# Design review: a nanobody against an Lrp/AsnC family regulator

Target, an Lrp/AsnC family transcriptional regulator from Roseobacteraceae (possibly a single domain): MTCVFVQIRCKPGTTYRVAEAIVLRELHSELYSTSGEWDLLCKLYIPEGADVGKYINDNLLDITGIERTLTTPTFKAF

Starting nanobody, numbered sequentially rather than by an antibody scheme: QVQLVESGGGLVQAGDSLRLACAASGITEGILFDGWFRQAPGKEREYIARIGVYSGRTYYADSVKGRYTISRDNAKNTAYLQMNSLKPEDTANYYCAALSLHGGHHFKGNYNYWGQGTQVTVSS

In silico complex, binder last:
Amino acid sequence: MTCVFVQIRCKPGTTYRVAEAIVLRELHSELYSTSGEWDLLCKLYIPEGADVGKYINDNLLDITGIERTLTTPTFKAF
Amino acid sequence: QVQLVESGGGLVQAGDSLRLACAASGITEGILFDGWFRQAPGKEREYIARIGVYSGRTYYADSVKGRYTISRDNAKNTAYLQMNSLKPEDTANYYCAALSLHGGHHFKGNYNYWGQGTQVTVSS
């Protein structure tokens, strides 16, 4: 399993609706409300062997209210 | 930041109905889900139902599907659990819970605010 962080910018007024959709899809292991440029931070695990970009695109990006995302994959270094 | 108070528990006969309420106060705008759980003596806590605050979508455990209905009055920030055709095995302490982003991060499967519980006892 690959640990990935996705920062999510939402259309004004949609942040909690987007958060609810993420939780309903059971995509996350952790989900945070954040301030500044991004509205949500989502931690999730990608199945071993899956393409990270395709997995996020297929499972996350059709949620109404998302304007843009930034995906940060992690690698086990410690 | 969120306080939850359950009400409506009591002693009833098999086949009866009860309606539980869970009133939320405090910073409620970040609540995404209200959930109901129960715990019978000597058993682990069991998830029974949830409702999405923004979608209105409802989910039920198989043990209560068809007999229980969850609803929410968003203006009052109150979730309801209508329990019909009650059986002695439904005897338990019933807890409401809320998943809110205002209580910090959310781990999958974790609710961050809990009520005190209300006892439901079903006699045969």

The target site combines a helix face (Tyr16, Arg17, Ala19, Glu20, Val23, Leu24), a loop (Glu26, His28) and strand residues (Ser29 to Ser33, Leu40). The nanobody's CDR1 and CDR2 initially meet the helix, while CDR3 runs along the strand.

Nothing here is measured in a lab: every structure and every effect comes from computation. Each candidate is built on, and compared with, the baseline, the best design so far.

## 1. Positions 32, 33, 101 and 107

The sequence containing leucine 32 to valine, phenylalanine 33 to leucine, leucine 101 to isoleucine and phenylalanine 107 to tryptophan is predicted to bind about as tightly as the start, which remains the baseline. The target's Ala19 trades the binder's residue 32 for Ile101, while binder positions 33 and 107 only graze the surface. These hydrophobic exchanges seem tolerated as a set.

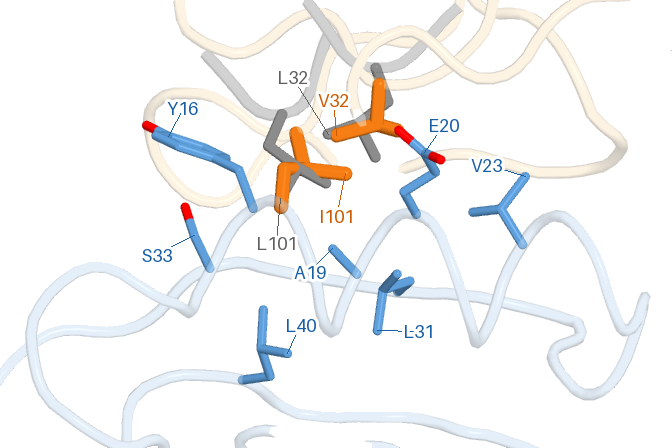
Leucine 101 to isoleucine and leucine 32 to valine near the target's Tyr16, Ala19 and Leu31, with old side chains gray, new ones orange and target residues blue. Dashes in these pictures mark polar contacts in a single prediction; some don't hold up in repeat predictions, and the text doesn't count them.

## 2. Position 57

Replacing arginine 57 with aspartate in CDR2 strengthens predicted binding, and is carried forward. The arginine only brushes the target's Leu24, and the aspartate has no lasting contact. Some hydrogen bonds elsewhere disappear, so the contacts do not explain the gain.

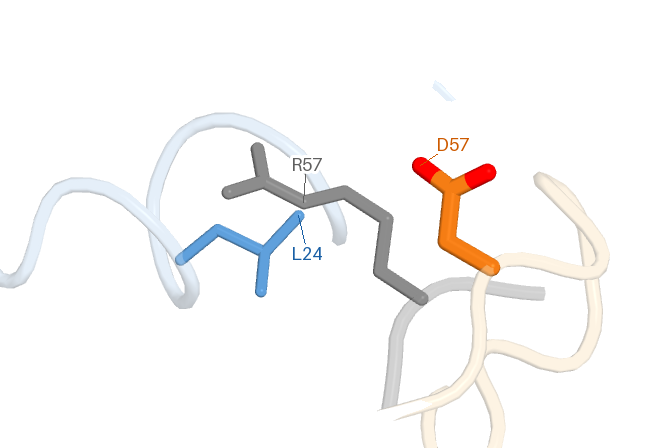
Arginine 57 to aspartate beside the target's Leu24.

## 3. Positions 32, 54 and 104

For leucine 32 to methionine, tyrosine 54 to proline and glycine 104 to leucine, the computed result is a large loss. No reliable complex emerges. Proline lacks the amide hydrogen that may support CDR2's backbone bonding to the target's Glu20, but no replacement is isolated.

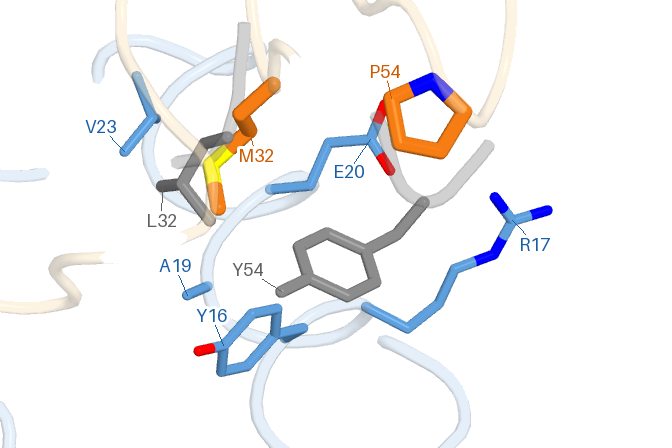
Leucine 32 to methionine and tyrosine 54 to proline near the target's Tyr16, Arg17 and Glu20.

## 4. Positions 54, 101 and 104

The candidate with tyrosine 54 to leucine, leucine 101 to aspartate and glycine 104 to aspartate is expected to lose much of its affinity. Its placement is uncertain. One plausible cost is putting a charge where the binder's Leu101 rests against the target's Tyr16 and Leu31.

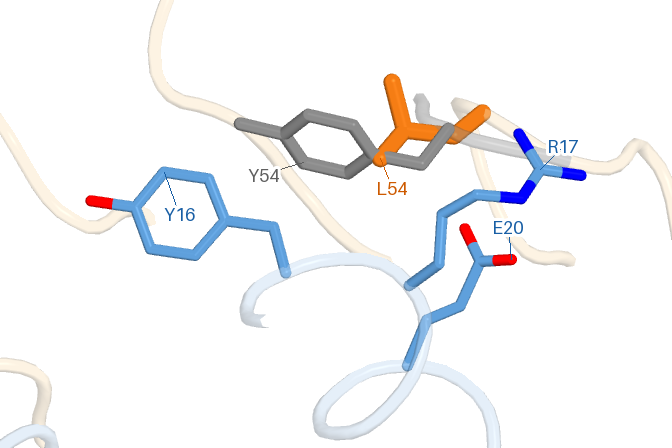
Tyrosine 54 to leucine near the target's Tyr16, Arg17 and Glu20.

## 5. Positions 30, 102, 105 and 107

With glycine 30 to serine, histidine 102 to aspartate, histidine 105 to isoleucine and phenylalanine 107 to leucine, modelled binding far outperforms the baseline. All four are kept.

CDR3 shifts along the target strand. Its Ile105 takes over from His106 in backbone pairing with the target's Leu31, and meets the target's Val23. The binder's Leu107 moves from the target's Glu30 to Glu26, His28 and Ser29, pairing with the Ser29 backbone. In CDR1, Ser30 settles against the target's Tyr16, while Asp102 in CDR3 stays clear. The new register probably helps by combining backbone hydrogen bonds with nonpolar packing, though credit belongs to the group.

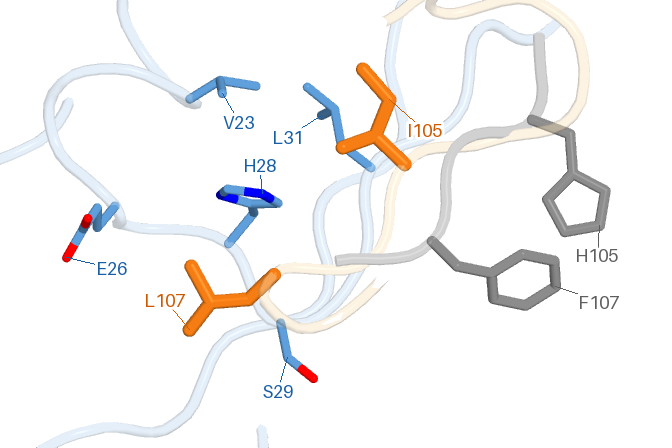
Histidine 105 to isoleucine and phenylalanine 107 to leucine near the target's Val23, Ser29 and Leu31, with the old binder overlaid on the new pose.

## 6. Positions 54, 57, 104 and 107

The sequence containing tyrosine 54 to glutamine, aspartate 57 to valine, glycine 104 to glutamine and leucine 107 to serine is predicted to bind more loosely. The binder's Gln54 keeps the tyrosine's contacts, and Gln104 hydrogen-bonds to the target's Tyr32. However, Ser107 no longer covers the target's Glu26 and His28, and Val57 hardly reaches Leu24 there. Lost packing may outweigh the new bond.

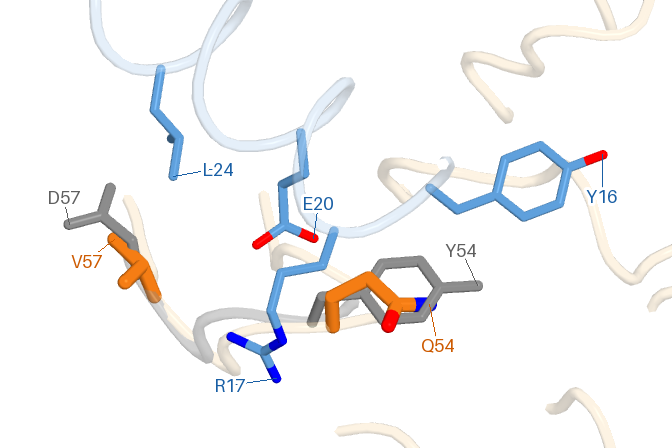
Tyrosine 54 to glutamine and aspartate 57 to valine near the target's Tyr16, Glu20 and Leu24.

## 7. Positions 53, 101, 106 and 107

Together, valine 53 to tyrosine, leucine 101 to tyrosine, histidine 106 to leucine and leucine 107 to tyrosine greatly weaken predicted binding. The binder's Tyr101 keeps only Tyr16 among the leucine's target partners. Residue 106 again pairs with the target's Leu31 and residue 107 returns to its Glu30, suggesting that CDR3 slips back to its earlier register.

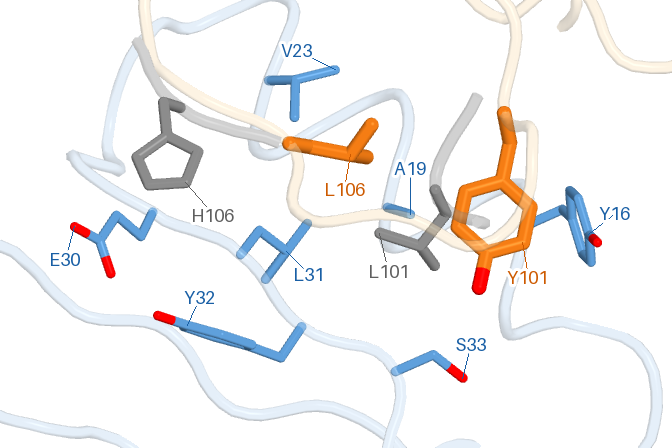
Leucine 101 to tyrosine and histidine 106 to leucine near the target's Tyr16, Val23 and Leu31.

## 8. Positions 99, 104 and 110

For leucine 99 to valine, glycine 104 to proline and asparagine 110 to leucine, the computed result is a gain, making this the baseline. The binder's Pro104 lies against the target's Tyr32, which glycine only skims, and may stiffen the loop. Leu110 reaches the target's Val23 as binder residues 99 and 105 leave it. The binder's Leu101 also extends to the target's Ala19 and Leu40, suggesting a snugger hydrophobic fit.

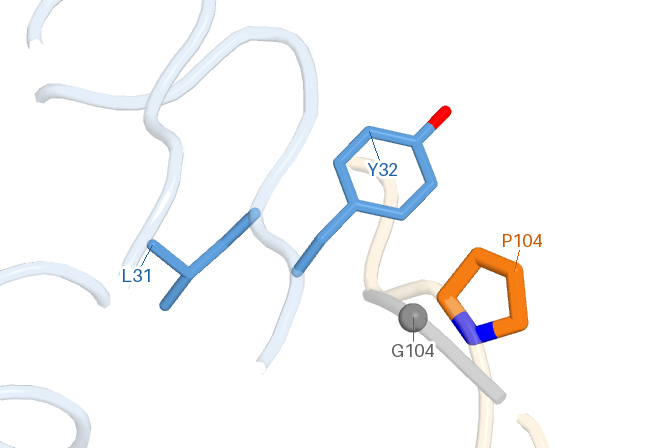
Glycine 104 to proline beside the target's Leu31 and Tyr32.

## 9. Positions 33, 54 and 103

The candidate with phenylalanine 33 to isoleucine, tyrosine 54 to glycine and glycine 103 to arginine is expected to lose affinity sharply. Both smaller residues give up helix packing, and Arg103 finds no partner. The binder's Leu101 also loses the target's Leu31 and Tyr32. A new salt bridge from the binder's Arg50 to the target's Glu26 apparently cannot compensate.

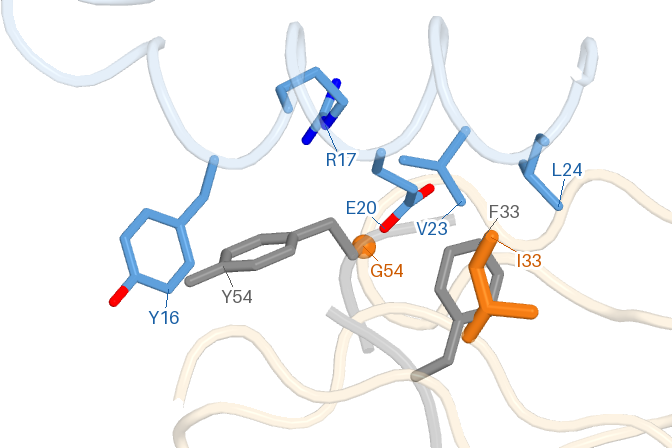
Phenylalanine 33 to isoleucine and tyrosine 54 to glycine near the target's Tyr16, Glu20 and Val23.

## 10. Positions 29, 33, 50 and 52

With glutamate 29 to valine, phenylalanine 33 to tryptophan, arginine 50 to tyrosine and glycine 52 to asparagine, modelled binding falls far below the baseline. The model finds no trustworthy arrangement. Added bulk near the target's Glu20 and Leu24 may crowd the helix.

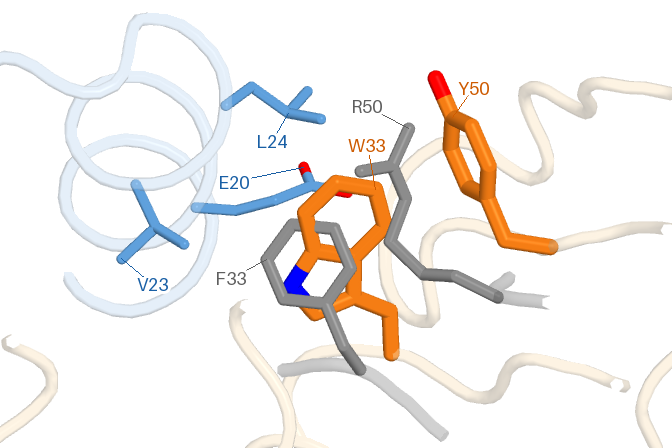
Phenylalanine 33 to tryptophan and arginine 50 to tyrosine near the target's Glu20, Val23 and Leu24.

## 11. Positions 50, 54 and 55

The sequence containing arginine 50 to phenylalanine, tyrosine 54 to lysine and serine 55 to tyrosine is predicted to bind much more loosely. Docking is uncertain. The binder's Ser55 hydrogen-bonds to the target's Glu20 through both backbone and side chain, a compact arrangement that tyrosine probably cannot copy.

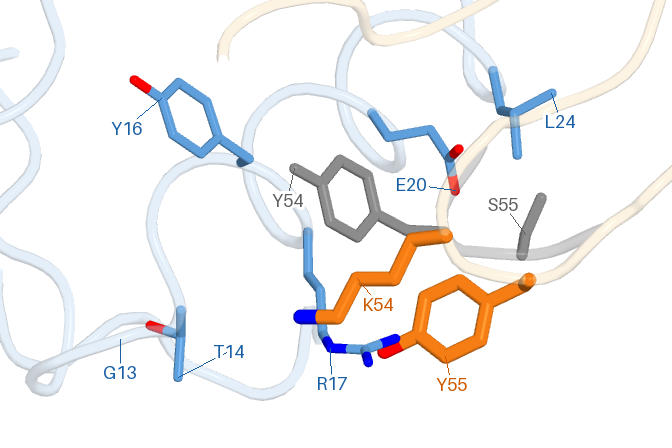
Tyrosine 54 to lysine and serine 55 to tyrosine near the target's Arg17 and Glu20, with the candidate overlaid on the earlier pose.

## 12. Positions 33, 53, 54 and 105

Together, phenylalanine 33 to asparagine, valine 53 to leucine, tyrosine 54 to phenylalanine and isoleucine 105 to valine severely weaken predicted binding. No dependable complex is available to inspect. Three replacements are conservative, making polar Asn33, facing the target's Val23 and Leu24, the leading but unproven suspect.

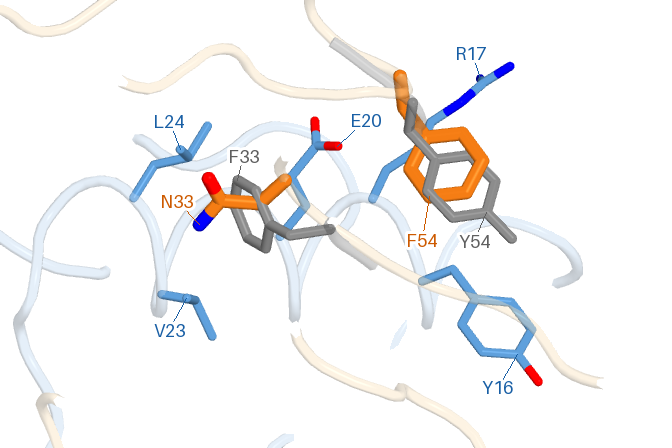
Tyrosine 54 to phenylalanine and phenylalanine 33 to asparagine near the target's Tyr16, Val23 and Leu24.

## 13. Position 54

For tyrosine 54 to glycine alone, the computed result is rough parity, and the baseline stands. Packing against the target's Tyr16, Arg17 and Glu20 disappears, but the backbone hydrogen bond to Glu20 survives. The ring therefore looks dispensable, and its removal alone does not explain candidate 9.

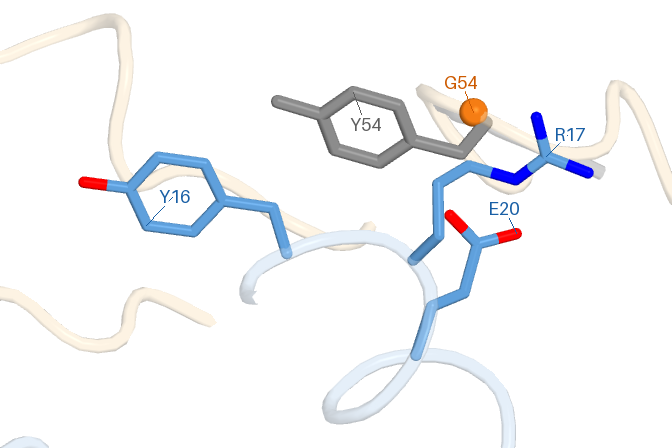
Tyrosine 54 to glycine near the target's Tyr16, Arg17 and Glu20.

## 14. Positions 50, 54 and 101

The candidate with arginine 50 to threonine, tyrosine 54 to glutamate and leucine 101 to serine is expected to lose affinity heavily. It cannot be placed reliably. Serine would leave the leucine's largely hydrophobic site underfilled, and the binder's Glu54 could repel the target's Glu20.

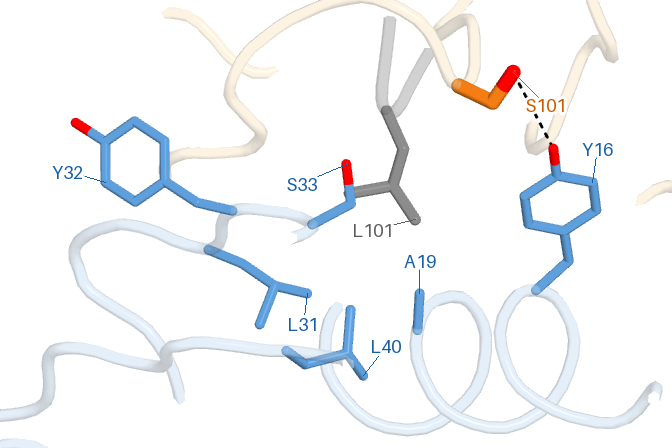
Leucine 101 to serine near the target's Tyr16, Leu31 and Leu40.

## 15. Position 101

With leucine 101 to glycine alone, modelled binding badly underperforms the baseline. No credible complex remains. The leucine spans the target's helix (Tyr16, Ala19) and strands (Leu31, Tyr32, Ser33, Leu40), so it likely acts as an anchor. This fits the predicted losses in groups containing aspartate, serine or tyrosine here, and the tolerance of isoleucine.

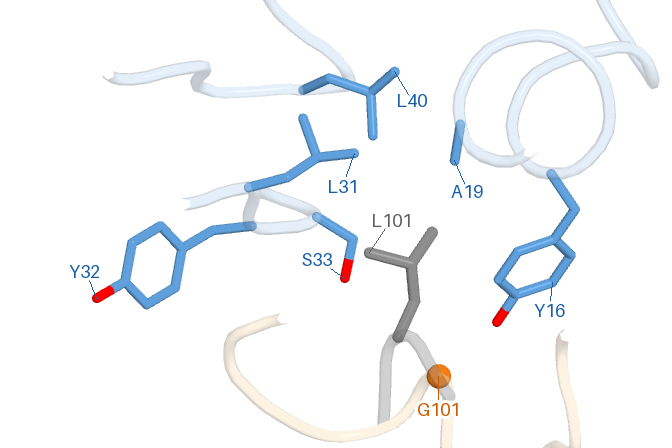
Leucine 101 to glycine near the target's Tyr16, Ala19, Leu31 and Leu40.

## 16. Position 33

The sequence containing only phenylalanine 33 to isoleucine is predicted to bind with essentially unchanged tightness, and is not adopted. Isoleucine loses the target's Glu20 but still covers Val23 and Leu24, so an aliphatic side chain seems sufficient. Candidate 9's loss thus points to Arg103 or to the combination.

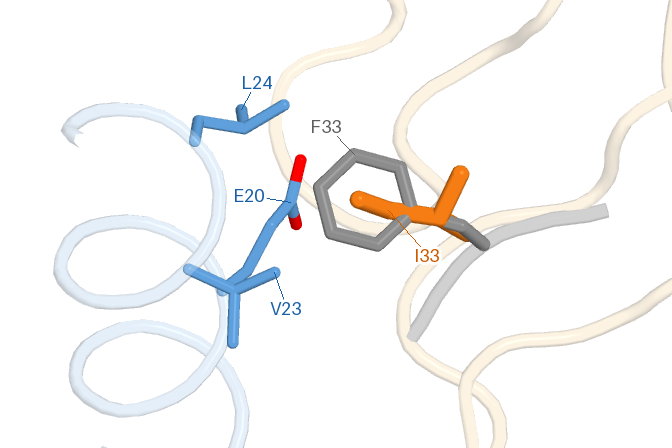
Phenylalanine 33 to isoleucine near the target's Glu20, Val23 and Leu24.

## 17. Positions 54, 104, 105 and 107

Together, tyrosine 54 to arginine, proline 104 to glycine, isoleucine 105 to histidine and leucine 107 to phenylalanine greatly weaken predicted binding. Strand pairing persists, Phe107 keeps the leucine's partners, and His105 hydrogen-bonds to the target's His28. Yet binder residues 101 and 104 both pull away from the target's Tyr32, so backbone pairing seems insufficient without surrounding packing.

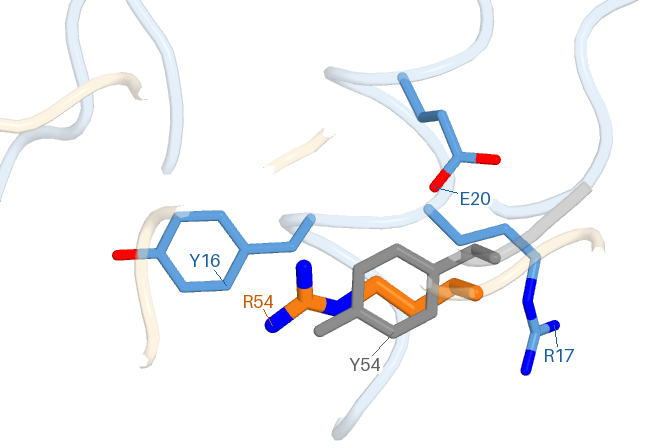
Tyrosine 54 to arginine near the target's Tyr16, Arg17 and Glu20.

## 18. Position 30

For serine 30 to valine, the computed result is a large loss. Valine still touches the target's Tyr16, but the binder's Leu32 loses that residue, and its Asp102 forms new bonds to the target strand's backbone. A branched side chain may displace the loops, although the contacts explain the size of the loss poorly.

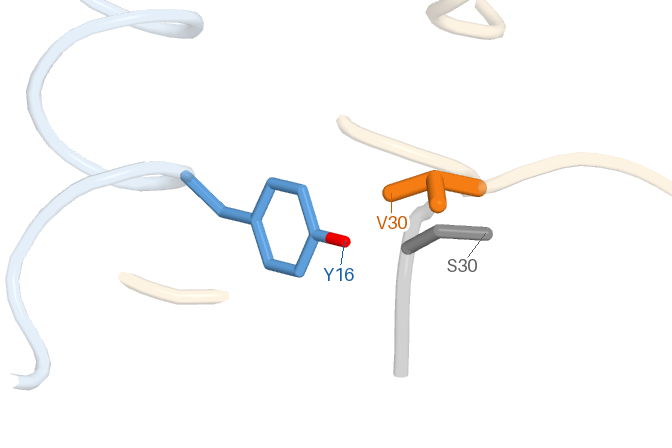
Serine 30 to valine beside the target's Tyr16.

## 19. Positions 33, 34, 103 and 109

The candidate with phenylalanine 33 to isoleucine, aspartate 34 to tyrosine, glycine 103 to arginine and glycine 109 to aspartate is expected to gain affinity, and becomes the baseline. Only Ile33 consistently touches the target, at Val23 and Leu24, where the binder's Ile105 and Arg50 respectively add packing. Since Ile33 alone is neutral, the others may help indirectly by shaping the loops. Arg103 is evidently tolerable in this setting.

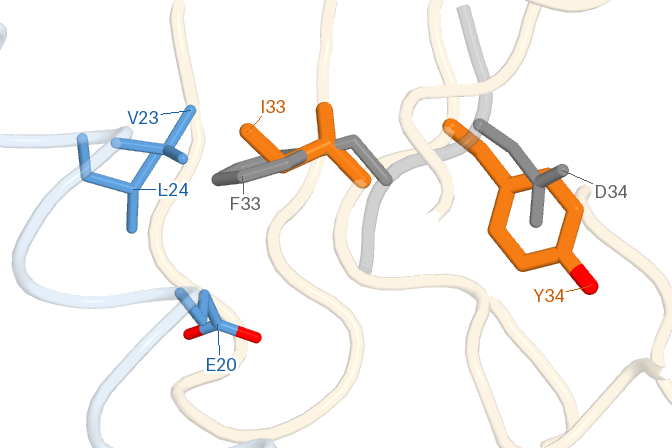
Phenylalanine 33 to isoleucine and aspartate 34 to tyrosine, shown with the target's Glu20, Val23 and Leu24.

## Best design

Candidate 19 is the best overall, accumulating the replacements of candidates 2, 5, 8 and 19. Its interface is modelled confidently, and its predicted binding is far stronger than the start's.

Final sequence: QVQLVESGGGLVQAGDSLRLACAASGITESILIYGWFRQAPGKEREYIARIGVYSGDTYYADSVKGRYTISRDNAKNTAYLQMNSLKPEDTANYYCAAVSLDRPIHLKDLYNYWGQGTQVTVSS

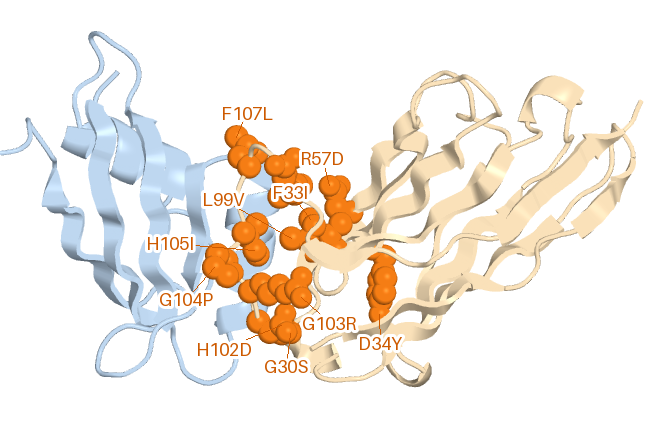
The final complex, with the target pale blue, the binder pale orange and side chains that differ from the start as orange spheres.

## What this target wants

The predictions favor a leucine-sized hydrophobe at binder position 101, between the target's Tyr16, Leu31 and Leu40. They favor CDR3 pairing with the target strand, with Ile105 opposite Leu31 and Leu107 opposite Ser29, and the binder's Pro104 against the target's Tyr32. The target's Val23 and Leu24 suit nonpolar cover, supplied by binder positions 33, 105 and 110.

On the helix, the favored arrangement has the binder's Ser30 and Leu32 against the target's Tyr16. The target's Glu20 takes hydrogen bonds from the backbone of binder residues 53 to 55 and the Ser55 side chain, while the ring at 54 appears optional.

The clearest things to avoid are glycine at binder position 101 and valine at 30. Evidence from grouped replacements also argues against polar or aromatic residues at 101, polar ones at 33, serine at 107, proline at 54, and added bulk at 52 or 55.